Fitting a nanobody to an acidic surface of archease

This site on archease, an archaeal protein, posed a mixed chemical problem. It presented a glutamate-rich strand, a helix bearing more acids, a few lysines and a patch of aromatic rings. A binder had to cover the nonpolar surface while offering partners to the charged and polar groups it took out of water.

Target sequence: MRLSDKEEQEKRFKFLEHTADAYIEARGESLEEAYANAAIAMFQVMTETSKVEPKTEESIEVEGKDLSSLLYSWLEELLVRHEIKNRLYSKFHIEIIEAQRESYRLKAKIYGEDFNSKKHPSKTEVKAVTFHMMEIDQSGDQNRIRFVLDL

Starting nanobody (VHH): EVQLVESGGGLVQPGGSLRLSCAASGRIDSILEEAWYRQAPGKGRELVAGITKAGRTHYADSVKGRFTISRDNAKNTLYLQMNSLRPEDTAVYYCVAWVRILRRGSFRTAKLEEYWGQGTLVTVSS

This is the structural model for those sequences.
């Protein structure tokens, strides 16, 4: 990864110290941006996202009772689609995260392509999203989320 | 839907041990993660330990090295082995399961549902 690519990545997310799992901090000026950057980080664990072309569009909707459950549901649905379709994603456009009566809803378009072993490096498998150490902090000048992926 | 029933709570002296059980029934194949939470008098509910579908475990710092979460897949039962118990471990302990379901009326909408047991009281006292 080139130095300029690393600098751009760090505006979106960074990996925090952890012994066995991936501990990710994602940021955004909006909550939608932070959640999109969390998704990019998850796929960066599994492959090199700069090598994943955003050719195929999919629509996605998820719900959760609170923002943490919504984040979990978002990342889990992406992981499920990756596993079922054997597809990698590199662009995530979250149209809206909206409060409902007793829940939150997220609507998005996601973009990627079918896995190709000659094109896409296989880095680390993500086995599960977890609630462990999950935080969503909107108190600062950016939305900051932290979460752990089971590798 | 999933039903969870905790058991194994009771009165124990400091330094003692207890094993909590959480029997799961219903649509258990859709469970993504299970956990133990506890609620001490006058406090909020806090995570104690969690286990993912793949078997990876996680612990609150206050219980690391003393508590062990595990699953018996044949019995559909979650366990919490609690050793070296302290008075501050006194709480009602709850098991929880998170389940992915597809929302009726939307063929592309997935919802995360959570199911809680009724709780089992653990008292650590002389």
């Amino acid at each position: 990864m080139r130095l300029s690519d690393k600098e751009e990545q760090e505006k979106r997310f960074k990996f925090l110290e952890h012994t066995a799992d991936a501990y990710i901090e994602a940021r955004g000026e909006s909550l939608e941006e932070a959640y999109a950057n969390a998704a990019i980080a998850m796929f960066q664990v599994m492959t090199e996202t700069s090598k994943v072309e955003p050719k195929t569009e999919e629509s996605i909707e998820v719900e959760g009772k609170d923002l943490s459950s919504l984040l979990y549901s978002w990342l889990e649905e992406l992981l499920v689609r990756h596993e079922i379709k054997n597809r990698l994603y590199s662009k995530f456009h979250i149209e809206i995260i909206e409060a409902q009566r007793e829940s939150y809803r997220l609507k998005a378009k996601i973009y990627g392509e079918d896995f190709n072993s000659k094109k896409h490096p296989s880095k680390t498998e993500v086995k599960a999203v977890t609630f462990h150490m999950m935080e969503i902090d909107q108190s600062g000048d950016q939305n900051r989320i932290r979460f752990v992926l089971d590798l | 839907e999933v039903q969870l029933v905790e058991s194994g709570g009771g009165l124990v002296q400091p330094g003692g041990s207890l094993r909590l059980s959480c029997a799961a029934s219903g649509r258990i194949d859709s469970i993504l993660e299970e956990a133990w939470y506890r609620q001490a008098p006058g406090k909020g509910r806090e995570l104690v330990a969690g286990i993912t579908k793949a078997g990876r475990t996680h612990y609150a710092d206050s219980v690391k090295g003393r508590f062990t979460i595990s699953r018996d897949n044949a019995k559909n039962t979650l366990y919490l082995q609690m050793n070296s118990l302290r008075p501050e471990d006194t709480a009602v302990y709850y098991c929880v399961a998170w389940v992915r379901i597809l929302r009726r009326g939307s063929f592309r909408t997935a919802k995360l549902e959570e199911y809680w047991g009724q709780g089992t009281l653990v008292t650590v006292s002389s």

All structures and binding changes described here came from a computational model judging predicted interfaces, and none was measured. Residues are numbered sequentially along each chain, not by an antibody scheme. Every mutation was made in the binder, whose recognition loops are CDR1, CDR2 and CDR3, and each mutant was compared with the working design, the best one up to that point.

Mutant A110V gave a large loss in predicted affinity. Ala110 in CDR3 had formed backbone-to-backbone hydrogen bonds with target Glu61 and Glu63, as neighbouring strands do in a sheet. With valine, the model could not place the binder reliably. A branched side chain may have been too bulky for so close an approach.

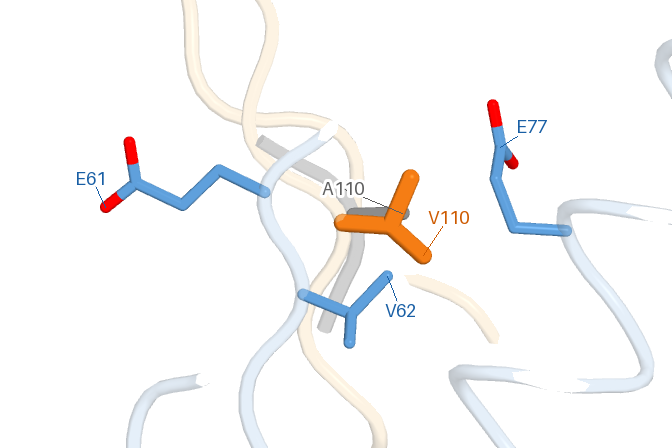
A110V is shown near target Glu61, Val62 and Glu77, with the old side chain in gray, the new one in orange and target residues in blue. In every panel, a dashed line is a polar contact in that particular model; the description keeps to bonds found in a majority of the models.

With E114S, modelled binding deteriorated sharply relative to the working design. Glu114 in CDR3 had rested against target Lys65 and formed a salt bridge with it. The mutant yielded no trustworthy complex, plausibly because short, neutral serine could not replace that charge pair.

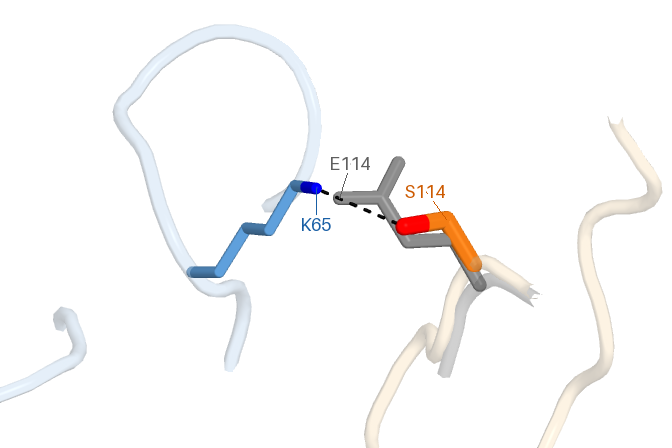
E114S is shown beside target Lys65.

In terms of predicted binding, F107V was an improvement, and it entered the working design. Phe107 in CDR3 had made no consistent contact with the target, and valine only grazed target Glu61. So light a touch did not explain the gain.

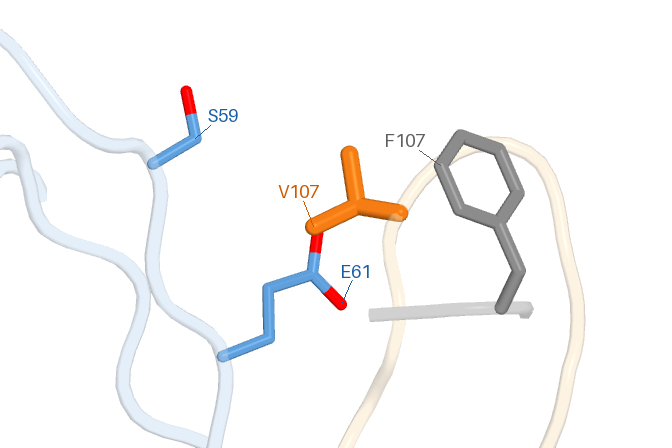
F107V is shown near target Ser59 and Glu61, with the old binder laid onto the new pose.

The thing to know about L32Y is that it greatly weakened the computed interaction. Leu32 in CDR1 had lain against Tyr72 and Glu76 on the target helix. Tyrosine left the binding arrangement uncertain, perhaps because its long, rigid ring needed more room than the helix allowed.

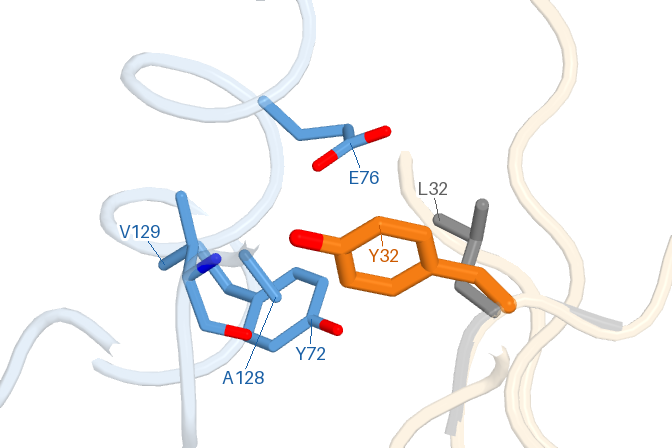
L32Y is laid onto the earlier design's pose, near target Tyr72, Glu76, Ala128 and Val129.

Mutant T109S came out about level in predicted affinity and was not kept. Thr109 in CDR3 had hydrogen-bonded to target Glu61 and packed along Glu61, Val62 and Glu63. Serine retained only the packing on Glu61, while binder Val107 gained a contact with target Ser59. Either that compensated, or threonine's extra contacts were worth little.

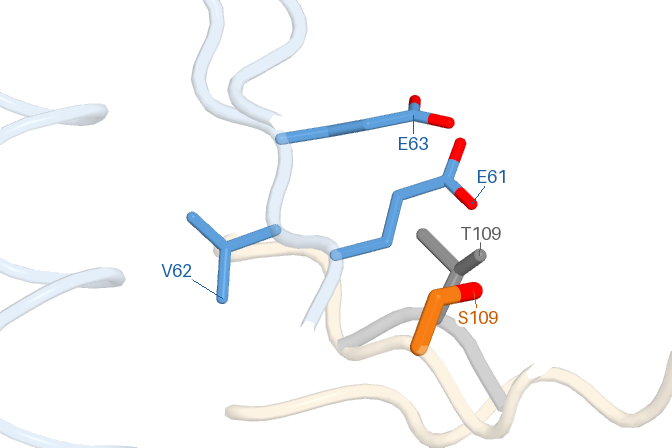
T109S is shown along target Glu61, Val62 and Glu63.

For L112V, predicted binding declined against the working design. Leu112 in CDR3 had paired its backbone with that of target Glu63 and set its side chain against Ser69, Tyr72 and Phe131. Valine touched target Tyr72 and Ser73 and made a backbone hydrogen bond to Ser73, but lost the other contacts. Binder Glu33 also lost its hydrogen bond to target Tyr72, suggesting that the shorter side chain shifted the fit.

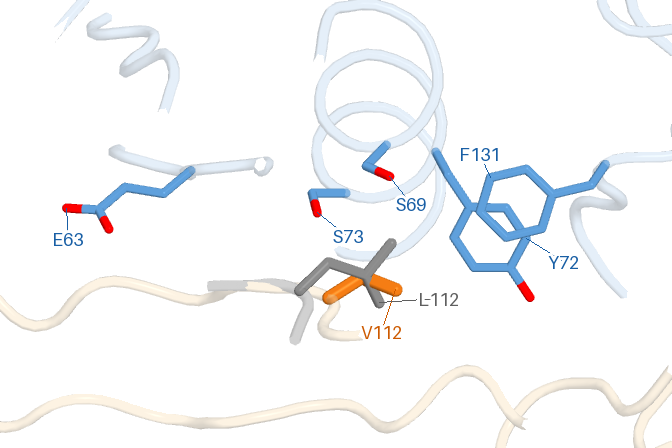
L112V is shown among target Glu63, Ser69, Tyr72, Ser73 and Phe131.

In modelled binding, L112I was a long step backward. Leucine's backbone pairing and aromatic contacts gave way to a complex too uncertain to interpret. Isoleucine has the same size and similar hydrophobicity but branches nearer the backbone, as valine does, so shape probably mattered here.

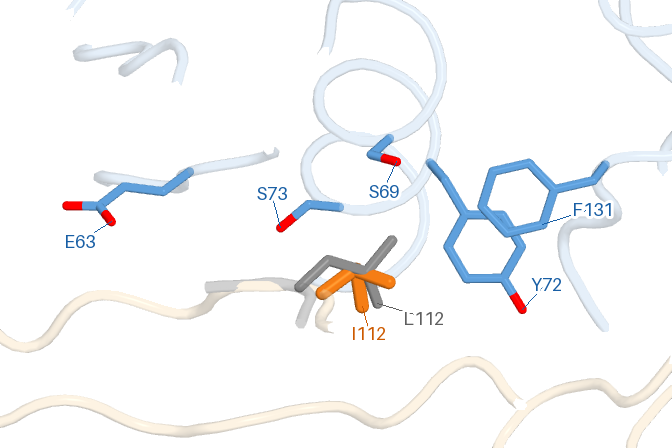
L112I is shown with target Glu63, Ser69, Tyr72, Ser73 and Phe131.

R100P severely weakened the predicted interaction. Arg100 in CDR3 had formed a salt bridge with target Glu77 and leaned on Val80, and no dependable pose emerged with proline. Proline both removes the charge and constrains the backbone, so either effect could have been responsible.

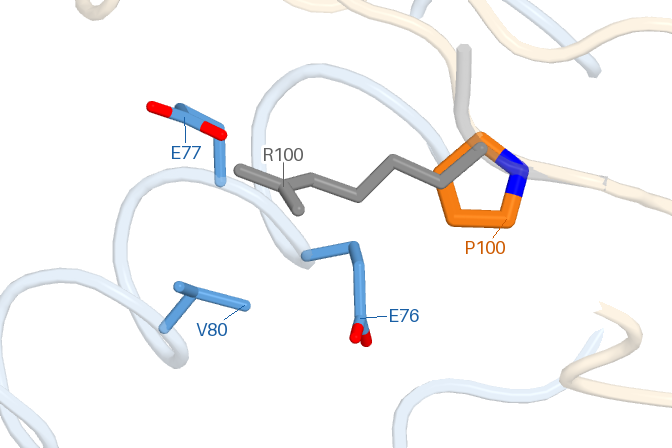
R100P is laid onto the earlier design's pose, beside target Glu76, Glu77 and Val80.

Mutant L112N brought a steep loss in computed affinity, with no settled placement on the target. Asparagine resembles leucine in outline, but its polar amide was probably a poor substitute for hydrocarbon against target Tyr72 and Phe131.

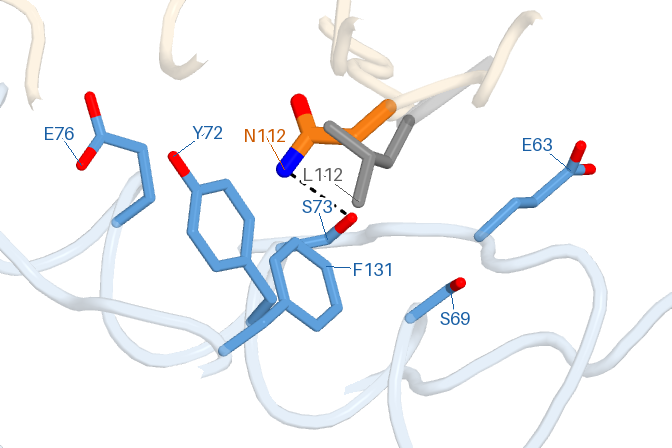
L112N is shown among target Glu63, Ser69, Tyr72, Ser73, Glu76 and Phe131.

With E114D, predicted binding improved, and the mutation joined F107V in the working design. Aspartate kept both the packing and the salt bridge that glutamate had made with target Lys65, so the contacts alone did not explain the gain. With one fewer rotatable bond, aspartate may have given up less freedom in forming the same pair.

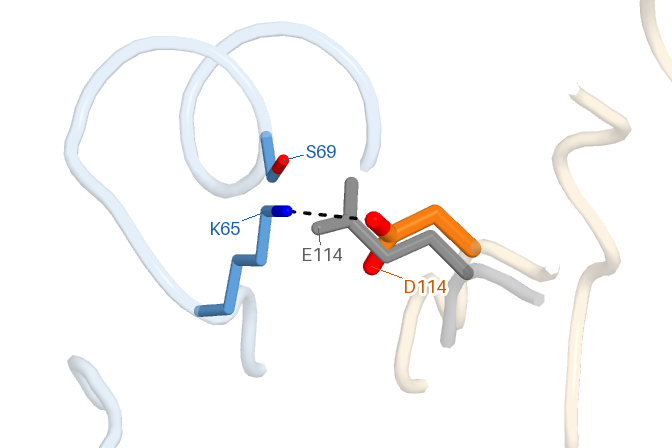
E114D is shown beside target Lys65 and Ser69.

In terms of expected binding, L32R was a major setback. Where leucine had packed against target Tyr72 and Glu76, arginine gave no credible arrangement. The nearby acid might have welcomed a positive charge, but the spot seemed to need compact, nonpolar packing more.

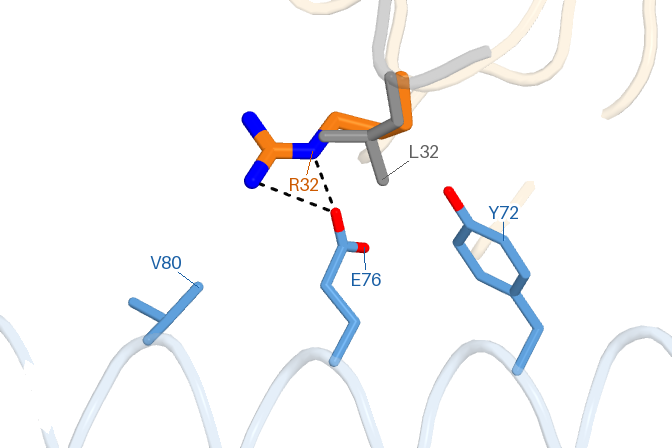
L32R is shown near target Tyr72, Glu76 and Val80.

L112V, now made in the design carrying Asp114, again weakened the modelled interaction. Valine kept target Tyr72 but traded leucine's contacts with Glu63, Ser69 and Phe131 for Ser73. The hydrogen bond from binder Glu33 to target Tyr72 disappeared again. In CDR2, Thr52 lost its packing on target Ala128, and Arg56 its hydrogen bond to the backbone of target Leu151, so the disturbance apparently spread across the interface.

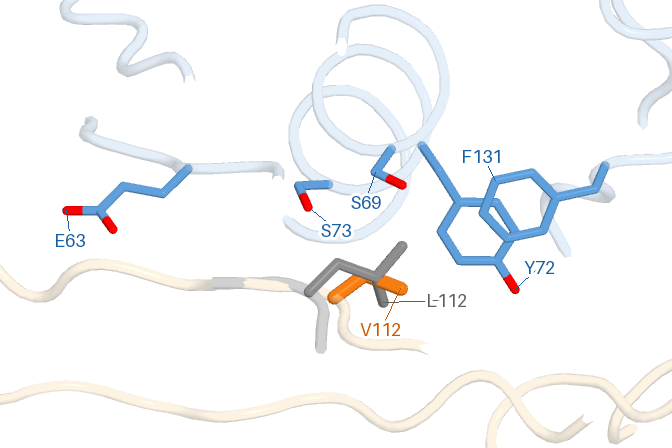
L112V is shown with target Glu63, Ser69, Tyr72, Ser73 and Phe131.

Mutant W98L showed a large drop in predicted affinity. Trp98 in CDR3 had rested on target Phe131, and with leucine the model found no convincing complex. A smaller aliphatic group presumably could not stand in for the broad indole ring.

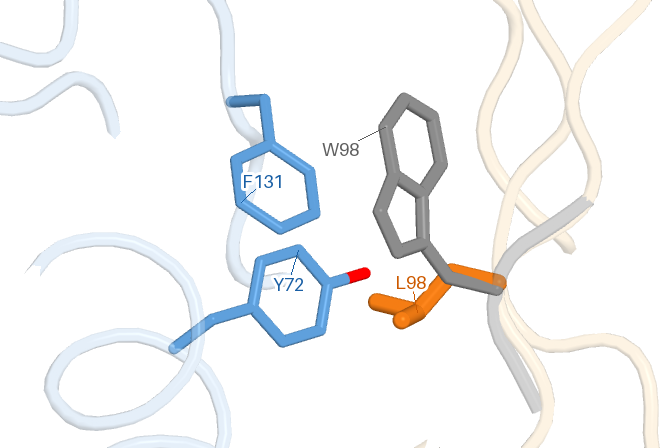
W98L is laid onto the earlier design's pose, near target Tyr72 and Phe131.

For L112H, computed binding deteriorated badly, and the binder's position became uncertain. A flat, polar imidazole probably suited neither the shape nor the chemistry of the space that leucine had filled among target Ser69, Tyr72 and Phe131.

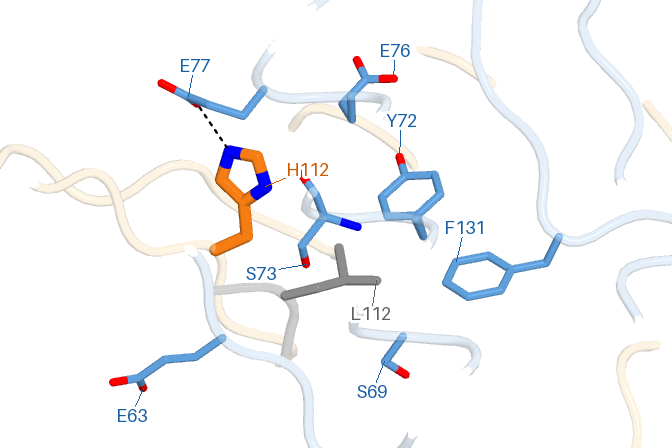
L112H is shown among target Glu63, Ser69, Tyr72, Ser73 and Phe131.

In predicted binding, L32F fell far behind the working design. No reliable pose replaced leucine's fit against target Tyr72 and Glu76. Phenylalanine is nonpolar, so polarity alone could not account for the losses at this position. Excess size, shared with tyrosine and arginine, was the simpler inference.

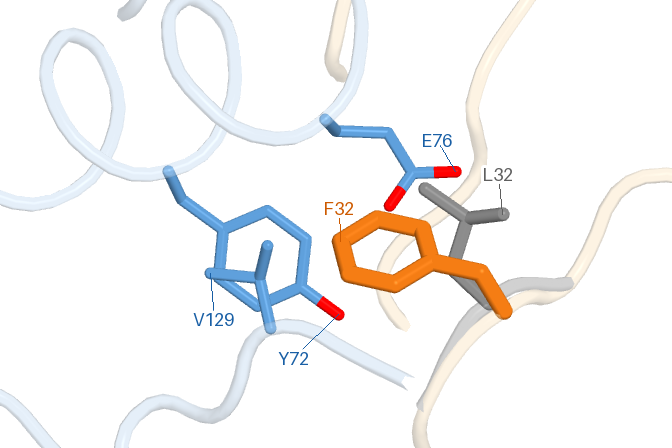
L32F is laid onto the earlier design's pose, beside target Tyr72, Glu76 and Val129.

The thing to know about R103T is that it left the predicted interaction about as strong as before, and it was not carried forward. Arg103 in CDR3 had formed a salt bridge with target Glu63, whereas threonine made no lasting contact. Meanwhile binder Lys53 gained a salt bridge to target Glu76, and binder Ala110 came against target Glu77, which may have offset the loss.

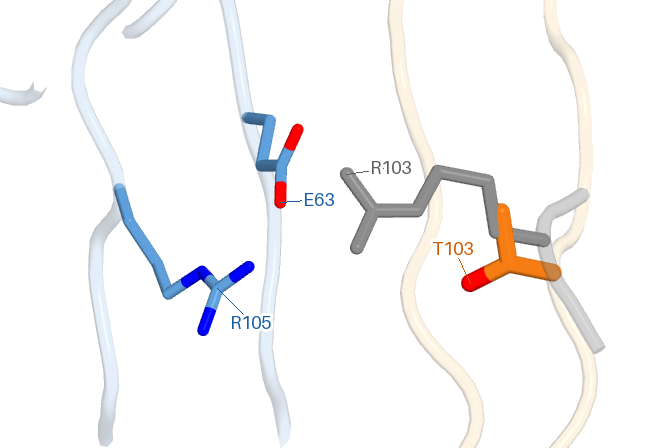
R103T is shown with target Glu63 and Arg105.

Mutant H58Y gave a large gain in predicted affinity and became the working design. His58 in CDR2 had touched target Thr130 and His132, while tyrosine lay against His132 alone. Binder Ala54 and Arg56 gained packing on target Lys127 and Asp21, respectively. Binder Thr52 lost its contact with target Ala128, and Arg56 its hydrogen bond to the backbone of target Leu151. The larger ring may have seated CDR2 more favorably, though this exchange of contacts did not clearly explain so large an effect.

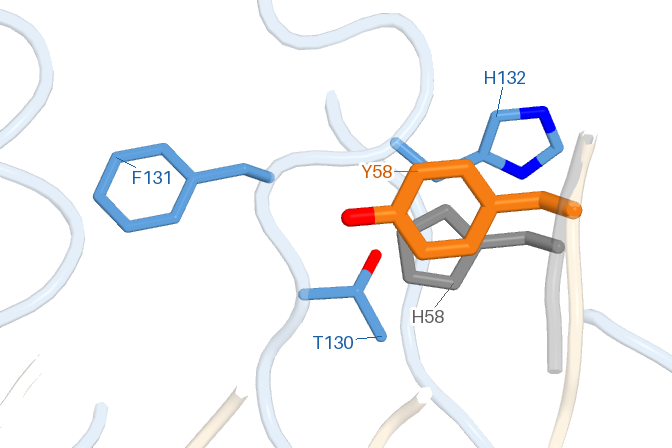
H58Y is shown beside target Thr130, Phe131 and His132.

The best design overall was F107V/E114D/H58Y. Its predicted binding was far better than that of the start, and its interface was modelled with confidence.

Final sequence: EVQLVESGGGLVQPGGSLRLSCAASGRIDSILEEAWYRQAPGKGRELVAGITKAGRTYYADSVKGRFTISRDNAKNTLYLQMNSLRPEDTAVYYCVAWVRILRRGSVRTAKLEDYWGQGTLVTVSS

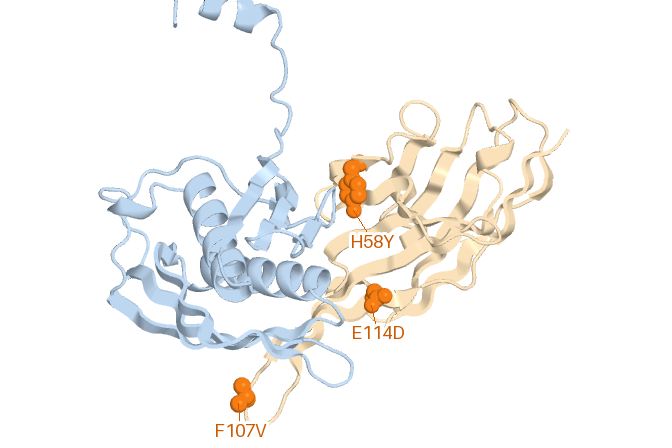
The whole final complex is shown with the target in pale blue, the binder in pale orange and the side chains changed by F107V/E114D/H58Y as orange spheres.

Taken together, the predictions favored a binder whose CDR3 backbone paired with the target strand at Glu61 and Glu63, with a small alanine at binder position 110 and leucine at 112. Around target Tyr72 and Phe131 they favored closely fitted nonpolar side chains, supplied by binder Leu32, Trp98 and Leu112. They also favored an acid at binder position 114, preferably aspartate, facing target Lys65, arginine over proline at 100 facing target Glu77, tyrosine at 58 against target His132, and valine over phenylalanine at 107. Binder positions 103 and 109 tolerated the smaller polar residues tried. The changes to avoid were added bulk at 32 or 110, branching near the backbone or polarity at 112, loss of the ring at 98, proline at 100 and loss of the charge at 114.